The target is a phosphopantetheine binding protein from Nocardiopsaceae.

Target sequence: MTGPPWADAERDSRATAAWIAGLYAHILEVGDVSADSDFFVLGGTSLLAMRLLDTIAETTGTRIPVRAFYHATRVSELAREVDARLPDATRGA

Starting minibinder: SLSEREILAVVDRLLRERALRVFDREGDSERAERAAYRIAERYARYAERFLREVGSGTEADVRAFVREQARRD

Predicted starting complex, target first:
């Protein structure tokens, strides 16, 4: 599994969502994960979700609270939570 | 009777309800986060015990089993 695509020079929300979809696919061992795929609908559990959040924290330095994840279980929603907490490109510098 | 996947889903739903109650009382504090992780581990063990010791049952059977396991803790 490759790291976040923005590690290569640039970041946007589509790139974060694609990376998150890859994490869902890897952790849940499923294919065909899209931006609207739901972690629990794909067969995830809370224990696997906590593993997912630990992976995100380890990779990005961003801790997503468990309660926030419970309200952001689709790939695109989680990507927005991650983006909101990263040092962002809008600073430009 | 529920399948294994359905049993795991019922137990996970109970786990989430328990964790949400902790967050309702304590917010998203680091202590509450650690409690949620511990709850998830315990409930995974309850699901494993149900599958091993009972095998299958209805949702009511799973709920009653988990309630008894949690009471012993």
């Amino acid at each position: 599994m490759t790291g976040p695509p923005w590690a290569d020079a640039e970041r946007d929300s589509r790139a974060t969502a694609a990376w998150i979809a890859g994490l869902y696919a890897h952790i849940l061992e499923v294919g065909d994960v899209s931006a609207d795929s739901d972690f629990f609908v794909l067969g995830g559990t809370s224990l696997l979700a906590m593993r997912l959040l630990d992976t995100i924290a380890e990779t990005t330095g961003t801790r997503i609270p468990v309660r926030a994840f419970y309200h952001a279980t689709r790939v695109s929603e989680l990507a927005r939570e991650v983006d909101a907490r990263l040092p962002d490109a809008t600073r430009g510098a | 009777s529920l399948s294994e996947r359905e049993i795991l889903a019922v137990v996970d739903r109970l786990l989430r309800e328990r964790a949400l109650r902790v967050f309702d009382r304590e917010g998203d504090s680091e202590r509450a986060e650690r409690a949620a992780y511990r709850i998830a581990e315990r409930y995974a063990r309850y699901a494993e015990r149900f599958l091993r010791e009972v095998g299958s049952g209805t949702e009511a059977d799973v709920r009653a089993f988990v309630r008894e396991q949690a009471r012993r803790d």

Every structure and outcome here comes from computational prediction, with nothing measured in an assay.

The first step was R5→A, in the binder's first helix, where the arginine grazed the target's V41, L42 and G43. The edit was predicted to be neutral for binding, so the starting design remained the reference, the design to beat. Alanine made no steady contact, suggesting that those glancing touches mattered little.

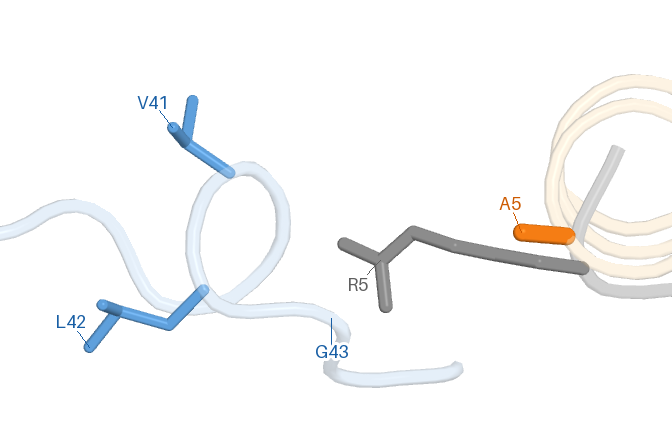
R5→A beside the target's V41, L42 and G43, with the old side chain gray, the new one orange and target residues blue. Dashes in these pictures mark polar contacts in a single prediction; the discussion ignores those that don't recur across predictions.

Next came E41→K in the second helix, where the glutamate brushed the target's L47. It seemed to leave predicted affinity lower and was dropped. Lysine brushed L47 too, while the binder's L20 lost its packing against the target's Y70. That distant loss may have mattered, but the local contacts offered no explanation.

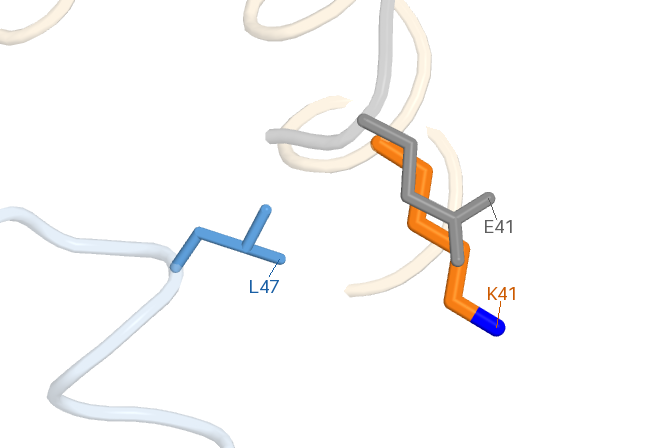
E41→K with the target's L47.

D24→E and E33→V were tried together. D24 lightly touched the target's R67, while E33 packed against the target's P65 and V66 and hydrogen-bonded to the V66 backbone. Against the reference, the pair sharply lowered predicted affinity. No reliable binding pose emerged. Valine cannot make glutamate's side-chain hydrogen bond, a plausible cause, though neither edit was isolated.

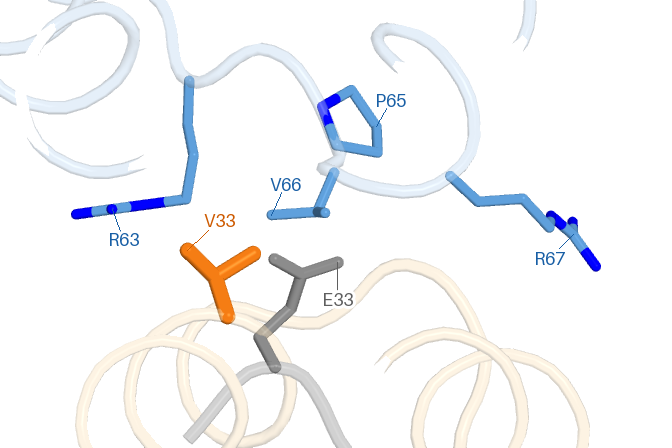
E33→V with the target's R63, P65, V66 and R67.

The following step paired F23→E with D24→Y at the end of the first helix. F23 rested against the target's V66 and R67, with D24 just reaching R67. The pair was likely very detrimental to binding, and the complex could not be modelled with confidence. Putting a charge against the nonpolar V66 may have been costly, as may removing the acid near R67.

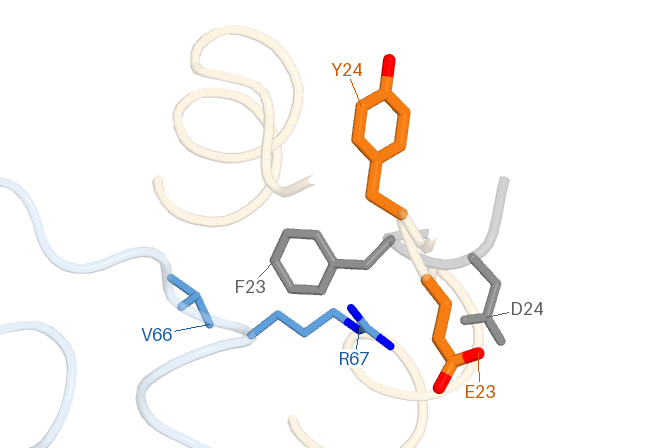
F23→E and D24→Y with the target's V66 and R67.

L20→F and A44→L enlarged two binder side chains. L20 lay against the target's R67 and Y70, and A44 skimmed its L47. Predicted affinity came out far lower, with no dependable pose to inspect. Crowding at either site could have been responsible.

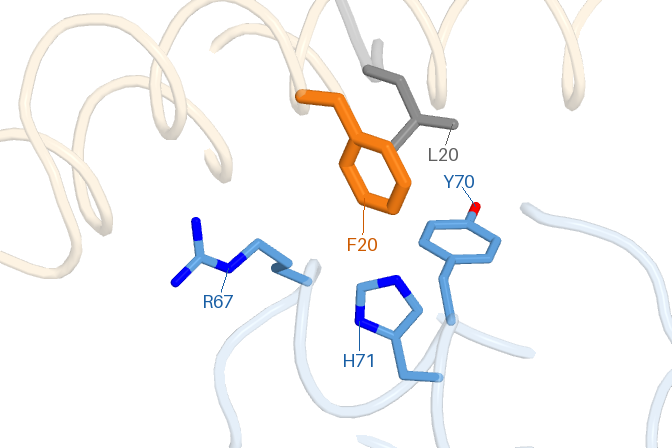
L20→F with the target's R67, Y70 and H71.

E41→R returned to the glutamate at the edge of the target's L47. This raised predicted affinity, and the design became the new reference. Arginine still only brushed L47, so the contacts did not explain the gain. Since lysine had done worse, positive charge alone was an unlikely reason; arginine's longer reach and flat tip may have suited the spot.

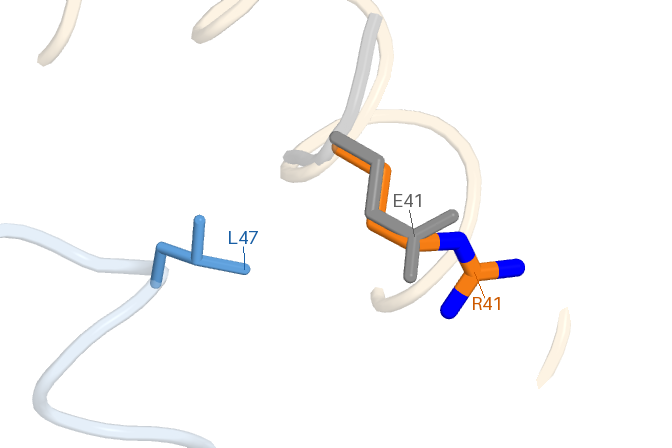
E41→R with the target's L47.

D24→T came with Y37→P. D24 grazed the target's R67, while Y37, in the second helix, packed on the target's M50 and V66 and hydrogen-bonded to its D54 and R63. The pair was predicted to be highly detrimental to binding and gave no convincing pose. Proline disrupts helices and offers neither ring packing on tyrosine's scale nor a hydroxyl, making it the likelier culprit.

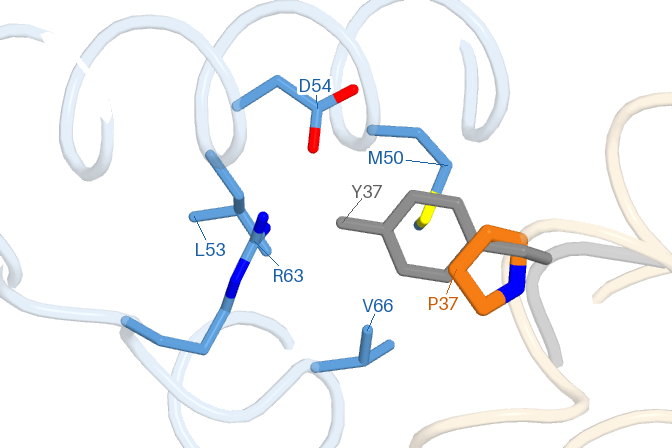
Y37→P with the target's M50, L53, D54, R63 and V66.

R13→E and D61→E altered the first and third helices at positions with no steady target contact. They appeared to leave predicted affinity lower. Neither glutamate gained a contact, so the interface gave no clear reason, though the extra negative charge or a change in helix stability could have contributed.

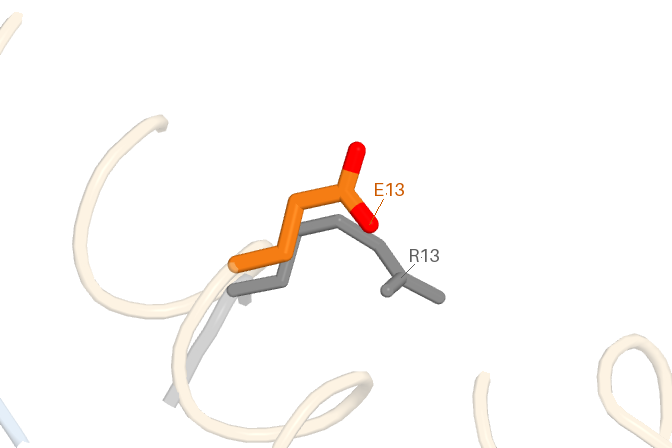
R13→E, with no target residue close enough to be drawn.

R16→K and A19→I sat a helical turn apart. R16 packed against the target's F40 and Y70, and A19 just touched Y70. Together they cut predicted affinity steeply. Lysine kept Y70 but lost F40, isoleucine reached the target's M50, and the binder's Y37 lost its packing on the target's V66. Lysine may have covered the aromatic rings less well, or isoleucine may have wedged the surfaces apart.

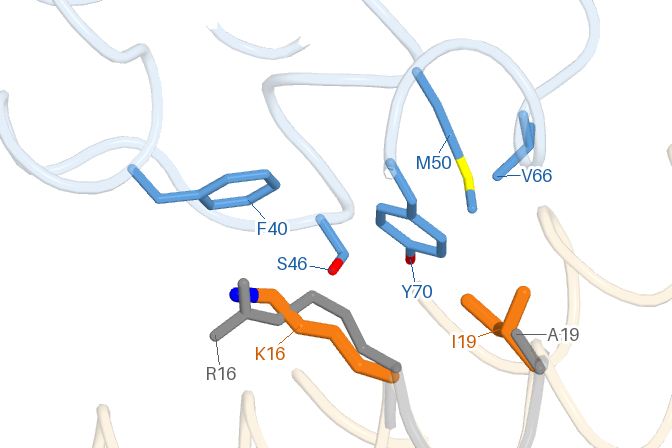
R16→K and A19→I with the target's F40, S46, M50, V66 and Y70.

A19→Y was then combined with R41→A, replacing residues that lightly touched the target's Y70 and L47, respectively. The combination was likely to harm binding badly, and no trustworthy pose was found. It added bulk in a possibly tight space and removed the helpful arginine, so the blame could not be divided.

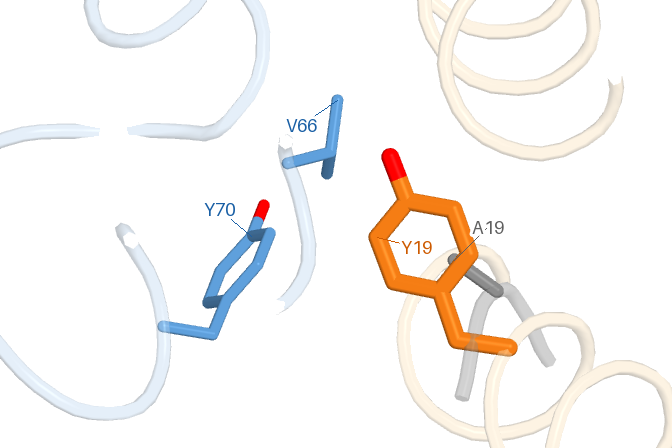
A19→Y with the target's V66 and Y70.

Another step joined A19→S to Y37→V. A19 skimmed the target's Y70, while Y37 linked the target's M50, V66, D54 and R63. Predicted affinity ended up much lower. Serine touched Y70 as faintly as alanine had, but valine kept only M50. Losing the V66 packing and both hydrogen bonds seemed the more probable cause.

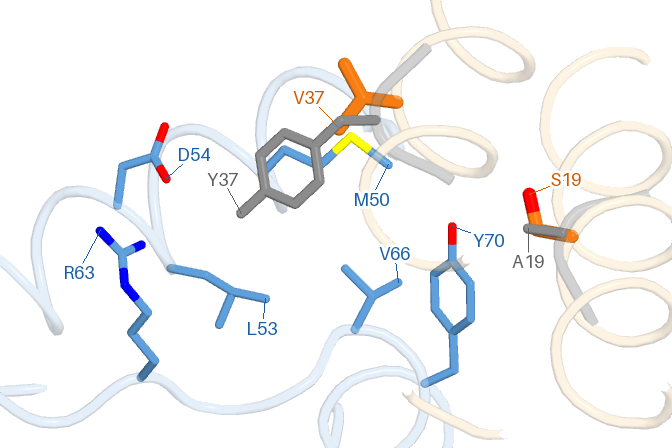
Y37→V and A19→S with the target's M50, L53, D54, R63, V66 and Y70.

L15→A was paired with R31→E. L15, in the first helix, packed against the target's S46, whereas R31, in the second, had no lasting contact. The pair raised predicted affinity, and both edits joined R41 in the new reference. A15 only grazed S46, the binder's A40 now packed against that serine, and E31 stayed out of contact. The smaller side chain may have let the helices settle closer, although the charge reversal could also have helped.

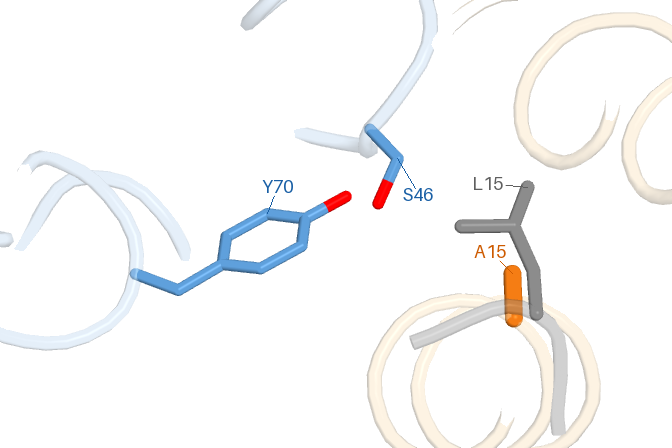
L15→A with the target's S46 and Y70.

F23→L changed a residue that packed on the target's V66 and R67 and hydrogen-bonded to R67 through its backbone. The edit was predicted to be neutral for binding and was not kept. Leucine preserved both packing contacts but not the hydrogen bond. The binder's D28 lost its salt bridge to R67 and gained packing on the target's P65. Hydrophobic bulk, aromatic or not, apparently sufficed here.

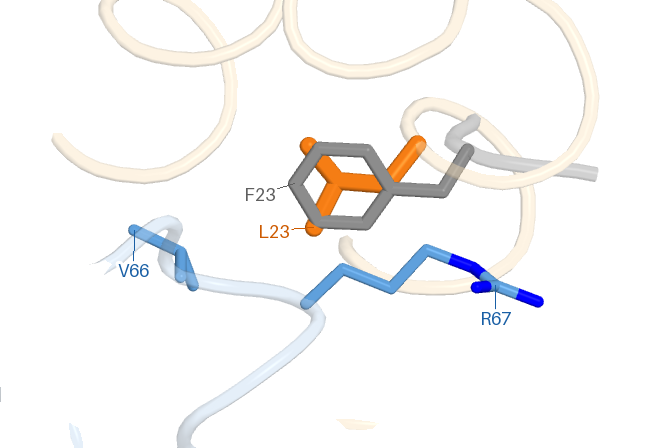
F23→L with the target's V66 and R67.

A19→Y was next tried alone, again replacing the alanine that skimmed the target's Y70. It seemed to leave predicted affinity lower, and A19 stayed. Tyrosine packed against the target's S46, M50 and Y70 and hydrogen-bonded to S46 and Y70. Elsewhere, the binder's D28 gained packing on the target's P65, and E33 a salt bridge to its R63. But three binder-to-target contacts vanished: R16 on F40, F23's backbone hydrogen bond to R67, and E33's bond to the V66 backbone. The ring probably won its contacts by displacing more useful ones.

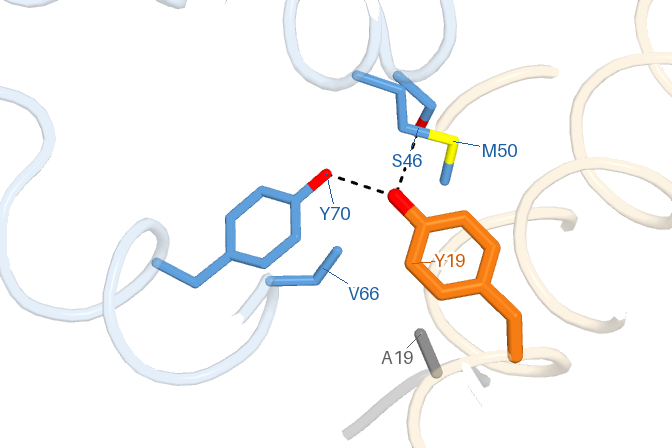
A19→Y with the target's S46, M50, V66 and Y70.

A36→E changed a second-helix alanine that packed against the target's V66. Relative to the reference, it greatly lowered predicted affinity. Glutamate instead lay against the target's M50 and Y70 and hydrogen-bonded to Y70. One hydrogen bond probably could not repay the cost of burying a charge in this largely nonpolar patch.

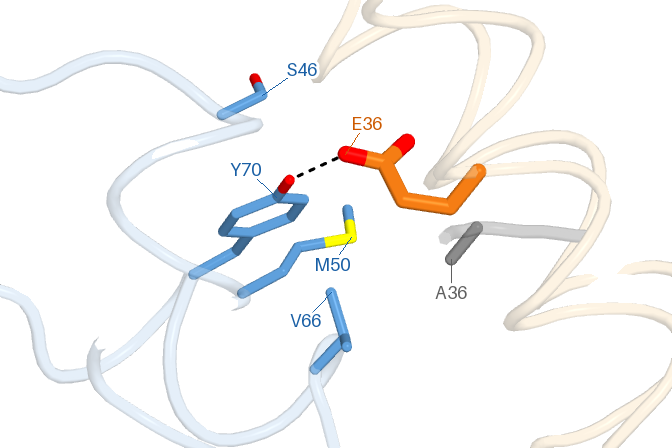
A36→E with the target's S46, M50, V66 and Y70.

D24→W was combined with E33→V. D24 by now formed a salt bridge with the target's R67, and E33 still packed on the target's P65 and V66 and bonded to the V66 backbone. The pair was likely very damaging to binding, and no credible pose emerged. It removed two polar anchors at once, and either loss might have been enough.

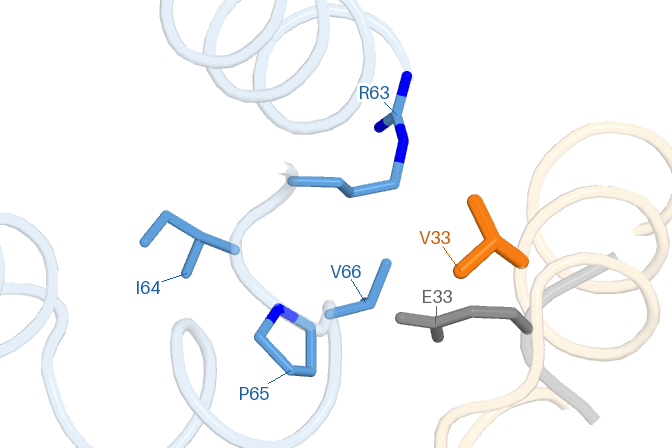
E33→V with the target's R63, I64, P65 and V66.

The best design overall carried E41→R, L15→A and R31→E. It was predicted to bind far better than the start, with a confidently modelled interface.

Final sequence: SLSEREILAVVDRLARERALRVFDREGDSEEAERAAYRIARRYARYAERFLREVGSGTEADVRAFVREQARRD

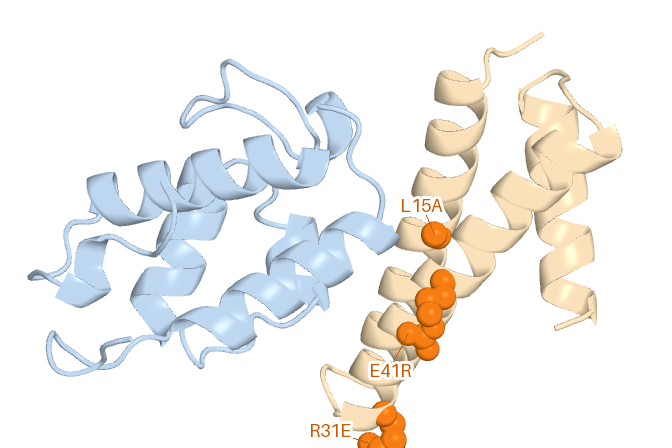
The final complex, with the target pale blue, the binder pale orange and side chains that differ from the start as orange spheres.

The predictions favored a binder that covered the target's M50, V66 and Y70 closely and placed polar groups around them. On the binder's first helix, that meant R16 against the target's F40 and Y70, L20 against Y70, and phenylalanine or leucine at 23 against V66 and R67. The binder's D12, never varied, hydrogen-bonded to the target's S46, while D24 and D28 formed salt bridges with its R67. On the second helix, E33 bonded to the target's V66 backbone, Y37 supplied a ring for M50 and V66 and a hydroxyl for D54 and R63, and arginine was the preferred residue at 41, packing on L47 in the final design.

Alanines at binder positions 15, 19, 36 and 40 appeared to allow a close fit, though 15 changed only alongside 31 and 40 was untested. The predictions argued against bulk at 19, an acid at 36 and lysine at 41, and, from paired edits only, against replacing D24, E33 or Y37. New contacts were no guarantee of progress when they came at the expense of existing ones.